Q: What chemical problem does this site on Solirubrobacter's chemotaxis protein CheW pose?

A: Its strands and proline-rich loop mix greasy side chains with polar backbone groups, so a binder must cover the former without leaving the latter short of hydrogen bonds. All structures and binding effects here are computed, not observed.

Q: The target sequence is: MGRERSAGDDVELVAVVVGGQSWAFPLAAVARVVGMVAVSPLPESPMGIRGAVNVGGEIVPVLDLDLRIGRPTTERGPSARLVLARTNTRRVALPVDDVLGVISIERGRIGPPVEQSPAPMAGVASLEDGVLAIYDLDAFLTADDEVALDAALTGAAR

The starting minibinder, our first running best, is: DNNGNLYLAVLIEHKKTGELAAAFVPMPRGTAKEIRRSARKALKQVRAKYPDYVILKHLPIYP

Co-folded model of the target and the binder:
Amino acid sequence: MGRERSAGDDVELVAVVVGGQSWAFPLAAVARVVGMVAVSPLPESPMGIRGAVNVGGEIVPVLDLDLRIGRPTTERGPSARLVLARTNTRRVALPVDDVLGVISIERGRIGPPVEQSPAPMAGVASLEDGVLAIYDLDAFLTADDEVALDAALTGAAR
Amino acid sequence: DNNGNLYLAVLIEHKKTGELAAAFVPMPRGTAKEIRRSARKALKQVRAKYPDYVILKHLPIYP
Repeated sequence: MGRERSAGDDVELVAVVVGGQSWAFPLAAVARVVGMVAVSPLPESPMGIRGAVNVGGEIVPVLDLDLRIGRPTTERGPSARLVLARTNTRRVALPVDDVLGVISIERGRIGPPVEQSPAPMAGVASLEDGVLAIYDLDAFLTADDEVALDAALTGAAR
Repeated sequence: DNNGNLYLAVLIEHKKTGELAAAFVPMPRGTAKEIRRSARKALKQVRAKYPDYVILKHLPIYP
């Protein structure tokens, strides 16, 4: 157990396309990937929350990665998926244009941010012929966003 | 901030330890030519700010 390879030596990432560009999430944060479903409006949600979805009876807020990075709203194609993930505070849903797959990379090939950044990035993965930016899902919602989201979800449940 | 800022994601390596790190440098939006110019300026800033590191690769992060 653990002798063949420690969990700290390899990091698995889910590579996705958002806004025509490749990005990654830590696989450990991803519960599953499903087809796109209808997103219900969530009144008074913070900026960057598109609404909520009902997944197996659970109401999950939908993060709008395009809106957070300032991209225009675009219609998604048939490859679009909903990535169900967990931050340190809640379950979230992430609409992506495509899921490219899972890559396994040595931790030493990931460069963490050299200093604190306003970009919600956990680092950059060094690939053989390029780089892949890694989202920090825990940094995506500010404390003010969390308070507003709690209020919006509570109001919707009533 | 300038909602929807572009960033240059810059992979850097410490000269002595070989440890990797990343710098994220904000850049203004613009044409492809303007983005390339801003990226060159950002790389010069990274070199100046982190003299103990070498730049390995970079990628603009933009819509």

Will phenylalanine in place of the binder's Ile12, with methionine in place of Phe24, engage the target more strongly?

A: No, less strongly, by prediction. Phe12, on the first strand, gains contact with target Val114. On the second strand, Phe24 lies against target Pro113, Met121, Gly123 and Val124; methionine keeps only Met121 and adds Trp23. Losing the broad ring may outweigh the gains.

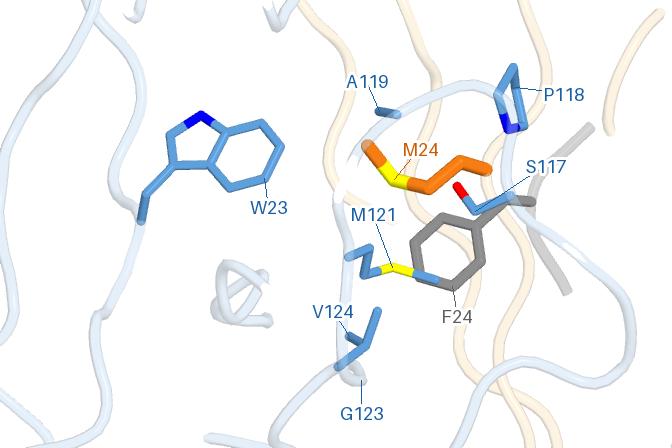
Methionine replacing Phe24 near target Trp23, Met121 and Val124, with the old side chain gray, the new orange and target residues blue. Dashes in these pictures mark polar contacts in a single prediction; some don't hold up in repeat predictions, and the text doesn't count them.

Q: How would you classify tryptophan in place of Phe24, with methionine in place of Lys49?

A: Strongly detrimental, as modelled. No reliable binding arrangement emerges. Tryptophan may crowd the ring's site, and methionine cannot make the salt bridge from helical Lys49 to target Glu115. Either swap could be responsible.

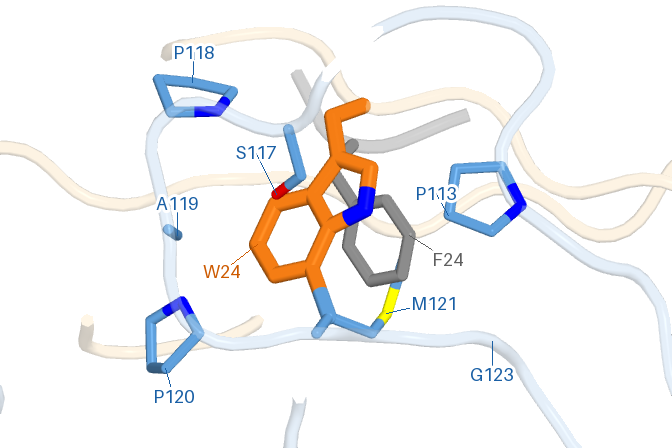
Tryptophan replacing Phe24 near target Pro113 and Met121.

Q: Does glutamine in place of Leu20 outperform the running best?

A: No, it is predicted to underperform badly, with no dependable placement. Leu20, on the second strand, rests against target Arg109, presumably along its hydrocarbon stem, which a polar amide may suit poorly.

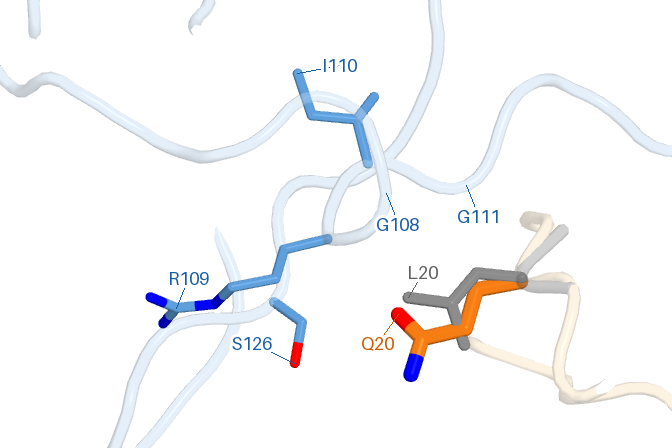
Glutamine replacing Leu20, overlaid on the earlier design's pose, near target Arg109 and Ile110.

Q: Does valine in place of Leu20, with arginine in place of Lys49, improve binding?

A: No, predicted binding worsens. Valine still touches target Arg109 and adds Gly111, while arginine preserves the Glu115 salt bridge. Binder Leu11 loses target Val131, but these modest changes offer no clear explanation.

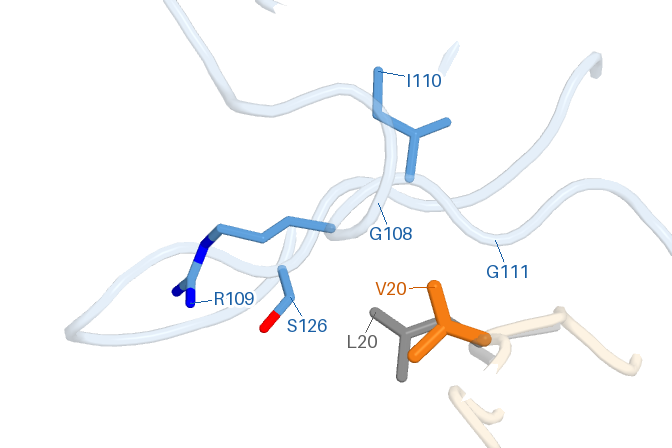
Valine replacing Leu20 near target Arg109 and Gly111.

Q: Would isoleucine in place of Pro63 strengthen the grip?

A: Yes, the predicted grip strengthens greatly, making this the running best. The terminal proline has no consistent partner, whereas isoleucine settles against target Pro120 and Met121, plausibly burying more greasy surface. Binder Leu20 also gains target Ile110. Lys49 and Tyr50 lose their bonds to target Glu115, so those appear dispensable.

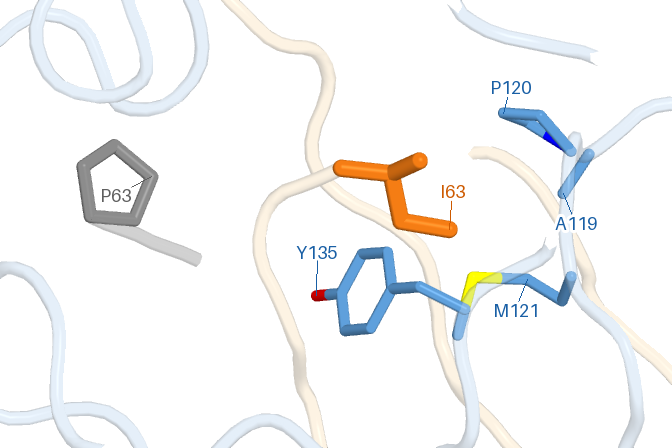
Isoleucine replacing Pro63 near target Pro120 and Met121, with the old binder overlaid on the new pose.

Q: For tighter binding, is the variant with leucine in place of Arg29 worth synthesizing?

A: No, it is expected to bind far worse. From a binder loop, Arg29 hydrogen-bonds to the backbone of target Ile69. Leucine's side chain cannot donate that bond and finds no lasting contact instead.

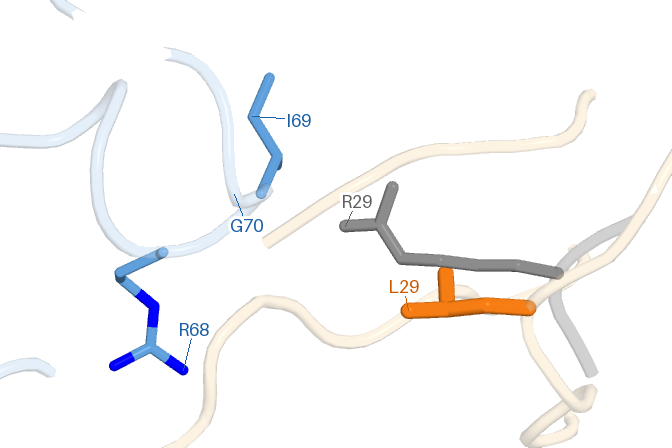
Leucine replacing Arg29 near target Arg68, Ile69 and Gly70.

Q: Will phenylalanine in place of Ala22 engage the target more strongly?

A: No, far less strongly in the prediction, which yields no trustworthy arrangement. Ala22, on the second strand, pairs its backbone with those of target Pro112 and Val114 and touches Val124. Such close approach probably leaves no room for a ring.

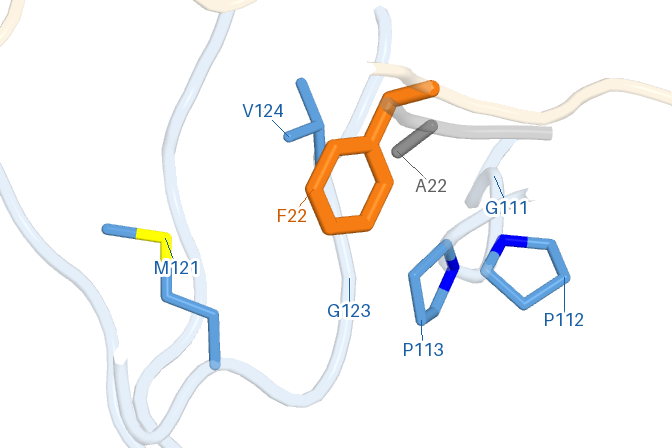
Phenylalanine replacing Ala22 near target Pro112 and Val124.

Q: How would you classify tyrosine in place of Phe24, with arginine in place of Lys57?

A: Detrimental, as computed. Tyrosine gains a hydrogen bond to the backbone of target Gly123 but loses Val124. On the third strand, arginine still touches target Val131 but gives up lysine's bonds to the Leu127 and Gly130 backbones. The new bond apparently cannot repay these losses.

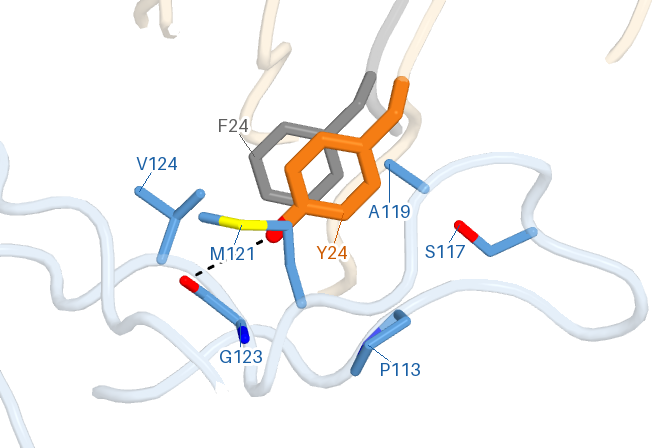
Tyrosine replacing Phe24 near target Gly123 and Val124.

Q: Does methionine in place of Asn3, with proline in place of Ile61, outperform the running best?

A: No, it falls far short in the prediction. Loop residue 3 trades target Gly70 for Leu67. Ile61, on the third strand, sits against target Gln21 and Ala133, while proline only grazes Gln21. The binder shifts, regaining its Glu115 bonds but losing those to Ile69 and Gly130. Proline, lacking a backbone NH, may distort the strand.

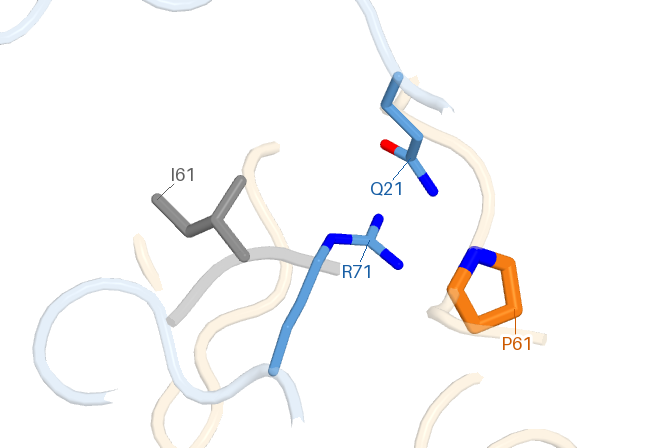
Proline replacing Ile61 near target Gln21 and Arg71, with the old binder overlaid on the new pose.

Q: Does methionine in place of both Ala21 and Ile63 improve binding?

A: No, modelled binding becomes much worse. On the second strand, Met21 presses against target Pro112 and Val114, which alanine merely brushes. Met63 keeps target Pro120 and Met121 and adds Tyr135 and Phe140. The added contacts do not explain the decline.

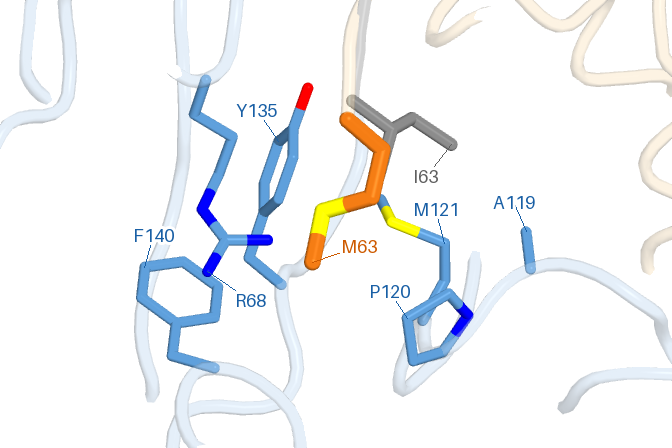
Methionine replacing Ile63 near target Pro120, Met121, Tyr135 and Phe140.

Q: Would methionine in place of Ala22, with leucine in place of Ile61, strengthen the grip?

A: No, the predicted grip weakens sharply, and the binder's placement is uncertain. Bulk at position 22 may again obstruct backbone pairing, though leucine could also fit poorly against target Gln21 and Ala133.

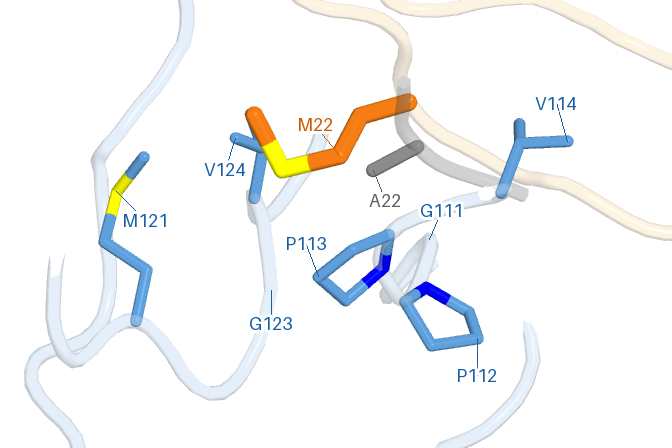
Methionine replacing Ala22 near target Pro112, Val114 and Val124.

Q: Is the variant with tyrosine in place of Gly4 worth synthesizing?

A: Probably not; predicted binding looks unchanged, so the running best stands. This loop glycine forms backbone hydrogen bonds with target Leu67 and Arg68. Tyrosine rests against Leu67 instead, while binder Tyr7 gains a bond and Tyr62 loses one. The exchanges seem to cancel.

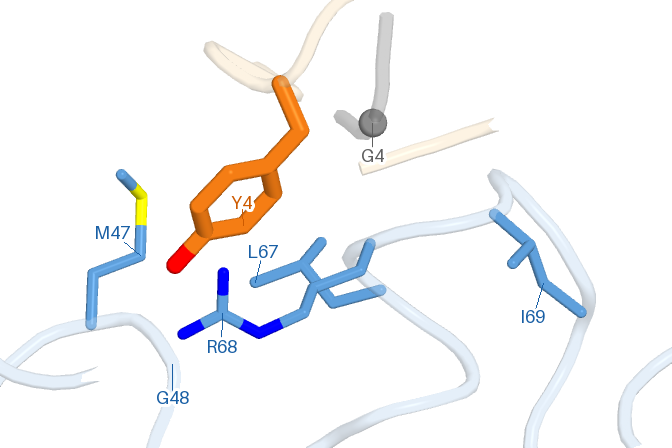
Tyrosine replacing Gly4 near target Leu67 and Arg68.

Q: Will methionine in place of Ile12, with arginine in place of Tyr62, engage the target more strongly?

A: No, less strongly, by prediction. Either residue at 12 only skims target Val114. On the third strand, Arg62 retains tyrosine's backbone bonds to target Gln21 and Tyr135 and its contact with Ile69. Binder Arg29, however, loses its bond to Ile69, a possible cause.

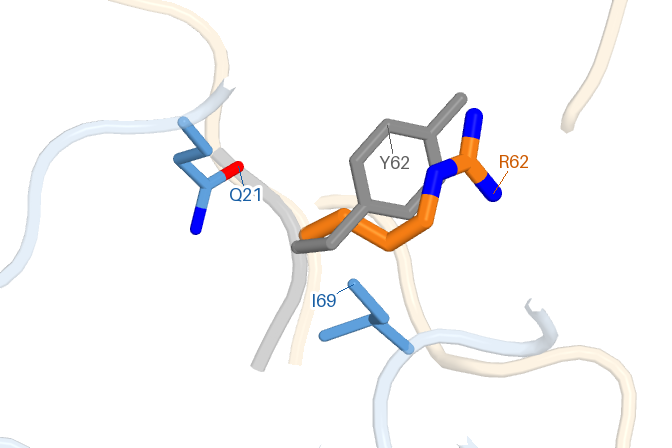
Arginine replacing Tyr62 near target Gln21 and Ile69.

Q: How would you classify aspartate in place of Ala21, with glutamine in place of Leu59?

A: Enhancing, as modelled, and both swaps enter the running best. Aspartate, like alanine, hardly meets the target. On the third strand, glutamine keeps leucine's contact with target Val131 and adds a hydrogen bond to its backbone. Binder Lys57 exchanges its bond to target Gly130 for bonds to Ser126 and the Glu128 backbone. This polar network may explain the gain, though neither swap is tested alone.

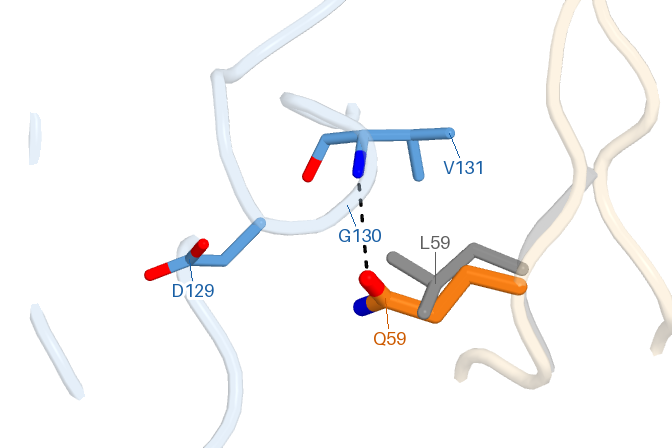
Glutamine replacing Leu59 near target Gly130 and Val131.

Q: Does threonine in place of Leu20, with leucine in place of Ala22, outperform the running best?

A: No, it is predicted to do far worse, with no credible docking. Threonine offers less greasy surface to target Arg109 and Ile110, and leucine probably crowds the backbone pairing at Pro112 and Val114.

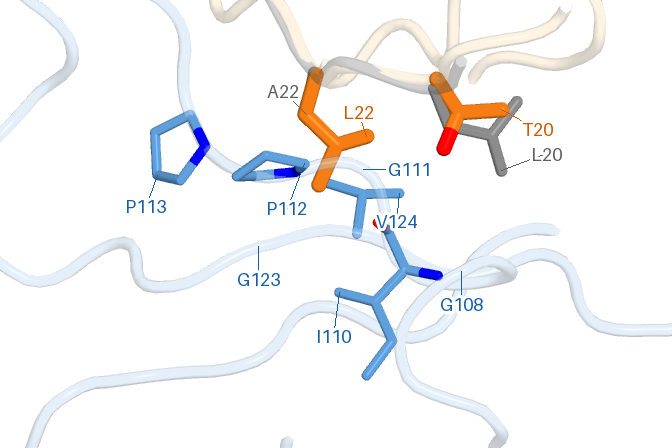
Leucine replacing Ala22 and threonine replacing Leu20, overlaid on the earlier design's pose, near target Ile110, Pro112 and Val124.

Q: Does isoleucine in place of Val25 improve binding?

A: No, it is predicted to be roughly neutral and is not kept. Neither residue at this second-strand position makes sustained contact with the target.

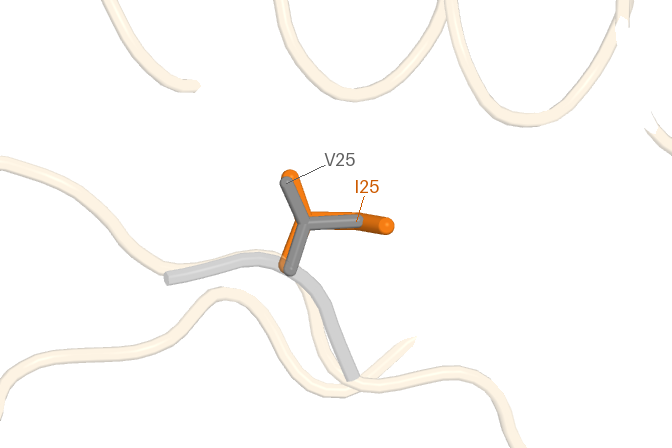
Isoleucine replacing Val25, with no target residue close enough to draw.

Q: Which design is best overall?

A: The one combining Asp21, Gln59 and Ile63, with a confidently modelled interface and far better predicted binding than the start: DNNGNLYLAVLIEHKKTGELDAAFVPMPRGTAKEIRRSARKALKQVRAKYPDYVILKHQPIYI

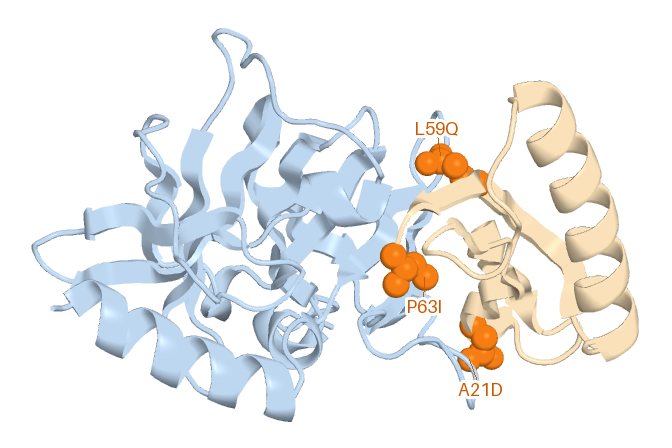
The final complex, target pale blue and binder pale orange, with side chains that differ from the start as orange spheres.

Q: What does this target want from a binder?

A: The predictions favor backbone pairing flanked by well-fitted hydrophobic side chains. On the second strand, that means leucine at 20 against target Arg109 and Ile110, a small alanine at 22 pairing with Pro112 and Val114, and phenylalanine at 24 over Pro113, Met121 and Val124.

On the third strand, they favor Lys57 and Gln59 bonding to the target from Ser126 to Val131, then Ile61 and Tyr62, whose backbone bonds to target Gln21 and Tyr135. Isoleucine at 63, covering target Pro120 and Met121, gives the clearest single gain. Arg29 also seems worth keeping, although its bond to Ile69 is not evident in the final model.

They disfavor bulk at 22, polar residues at 20 and leucine at 29. Replacements of Phe24 or Ile61 also fare worse, though only ever alongside other swaps. Extra contacts alone do not ensure better predicted binding.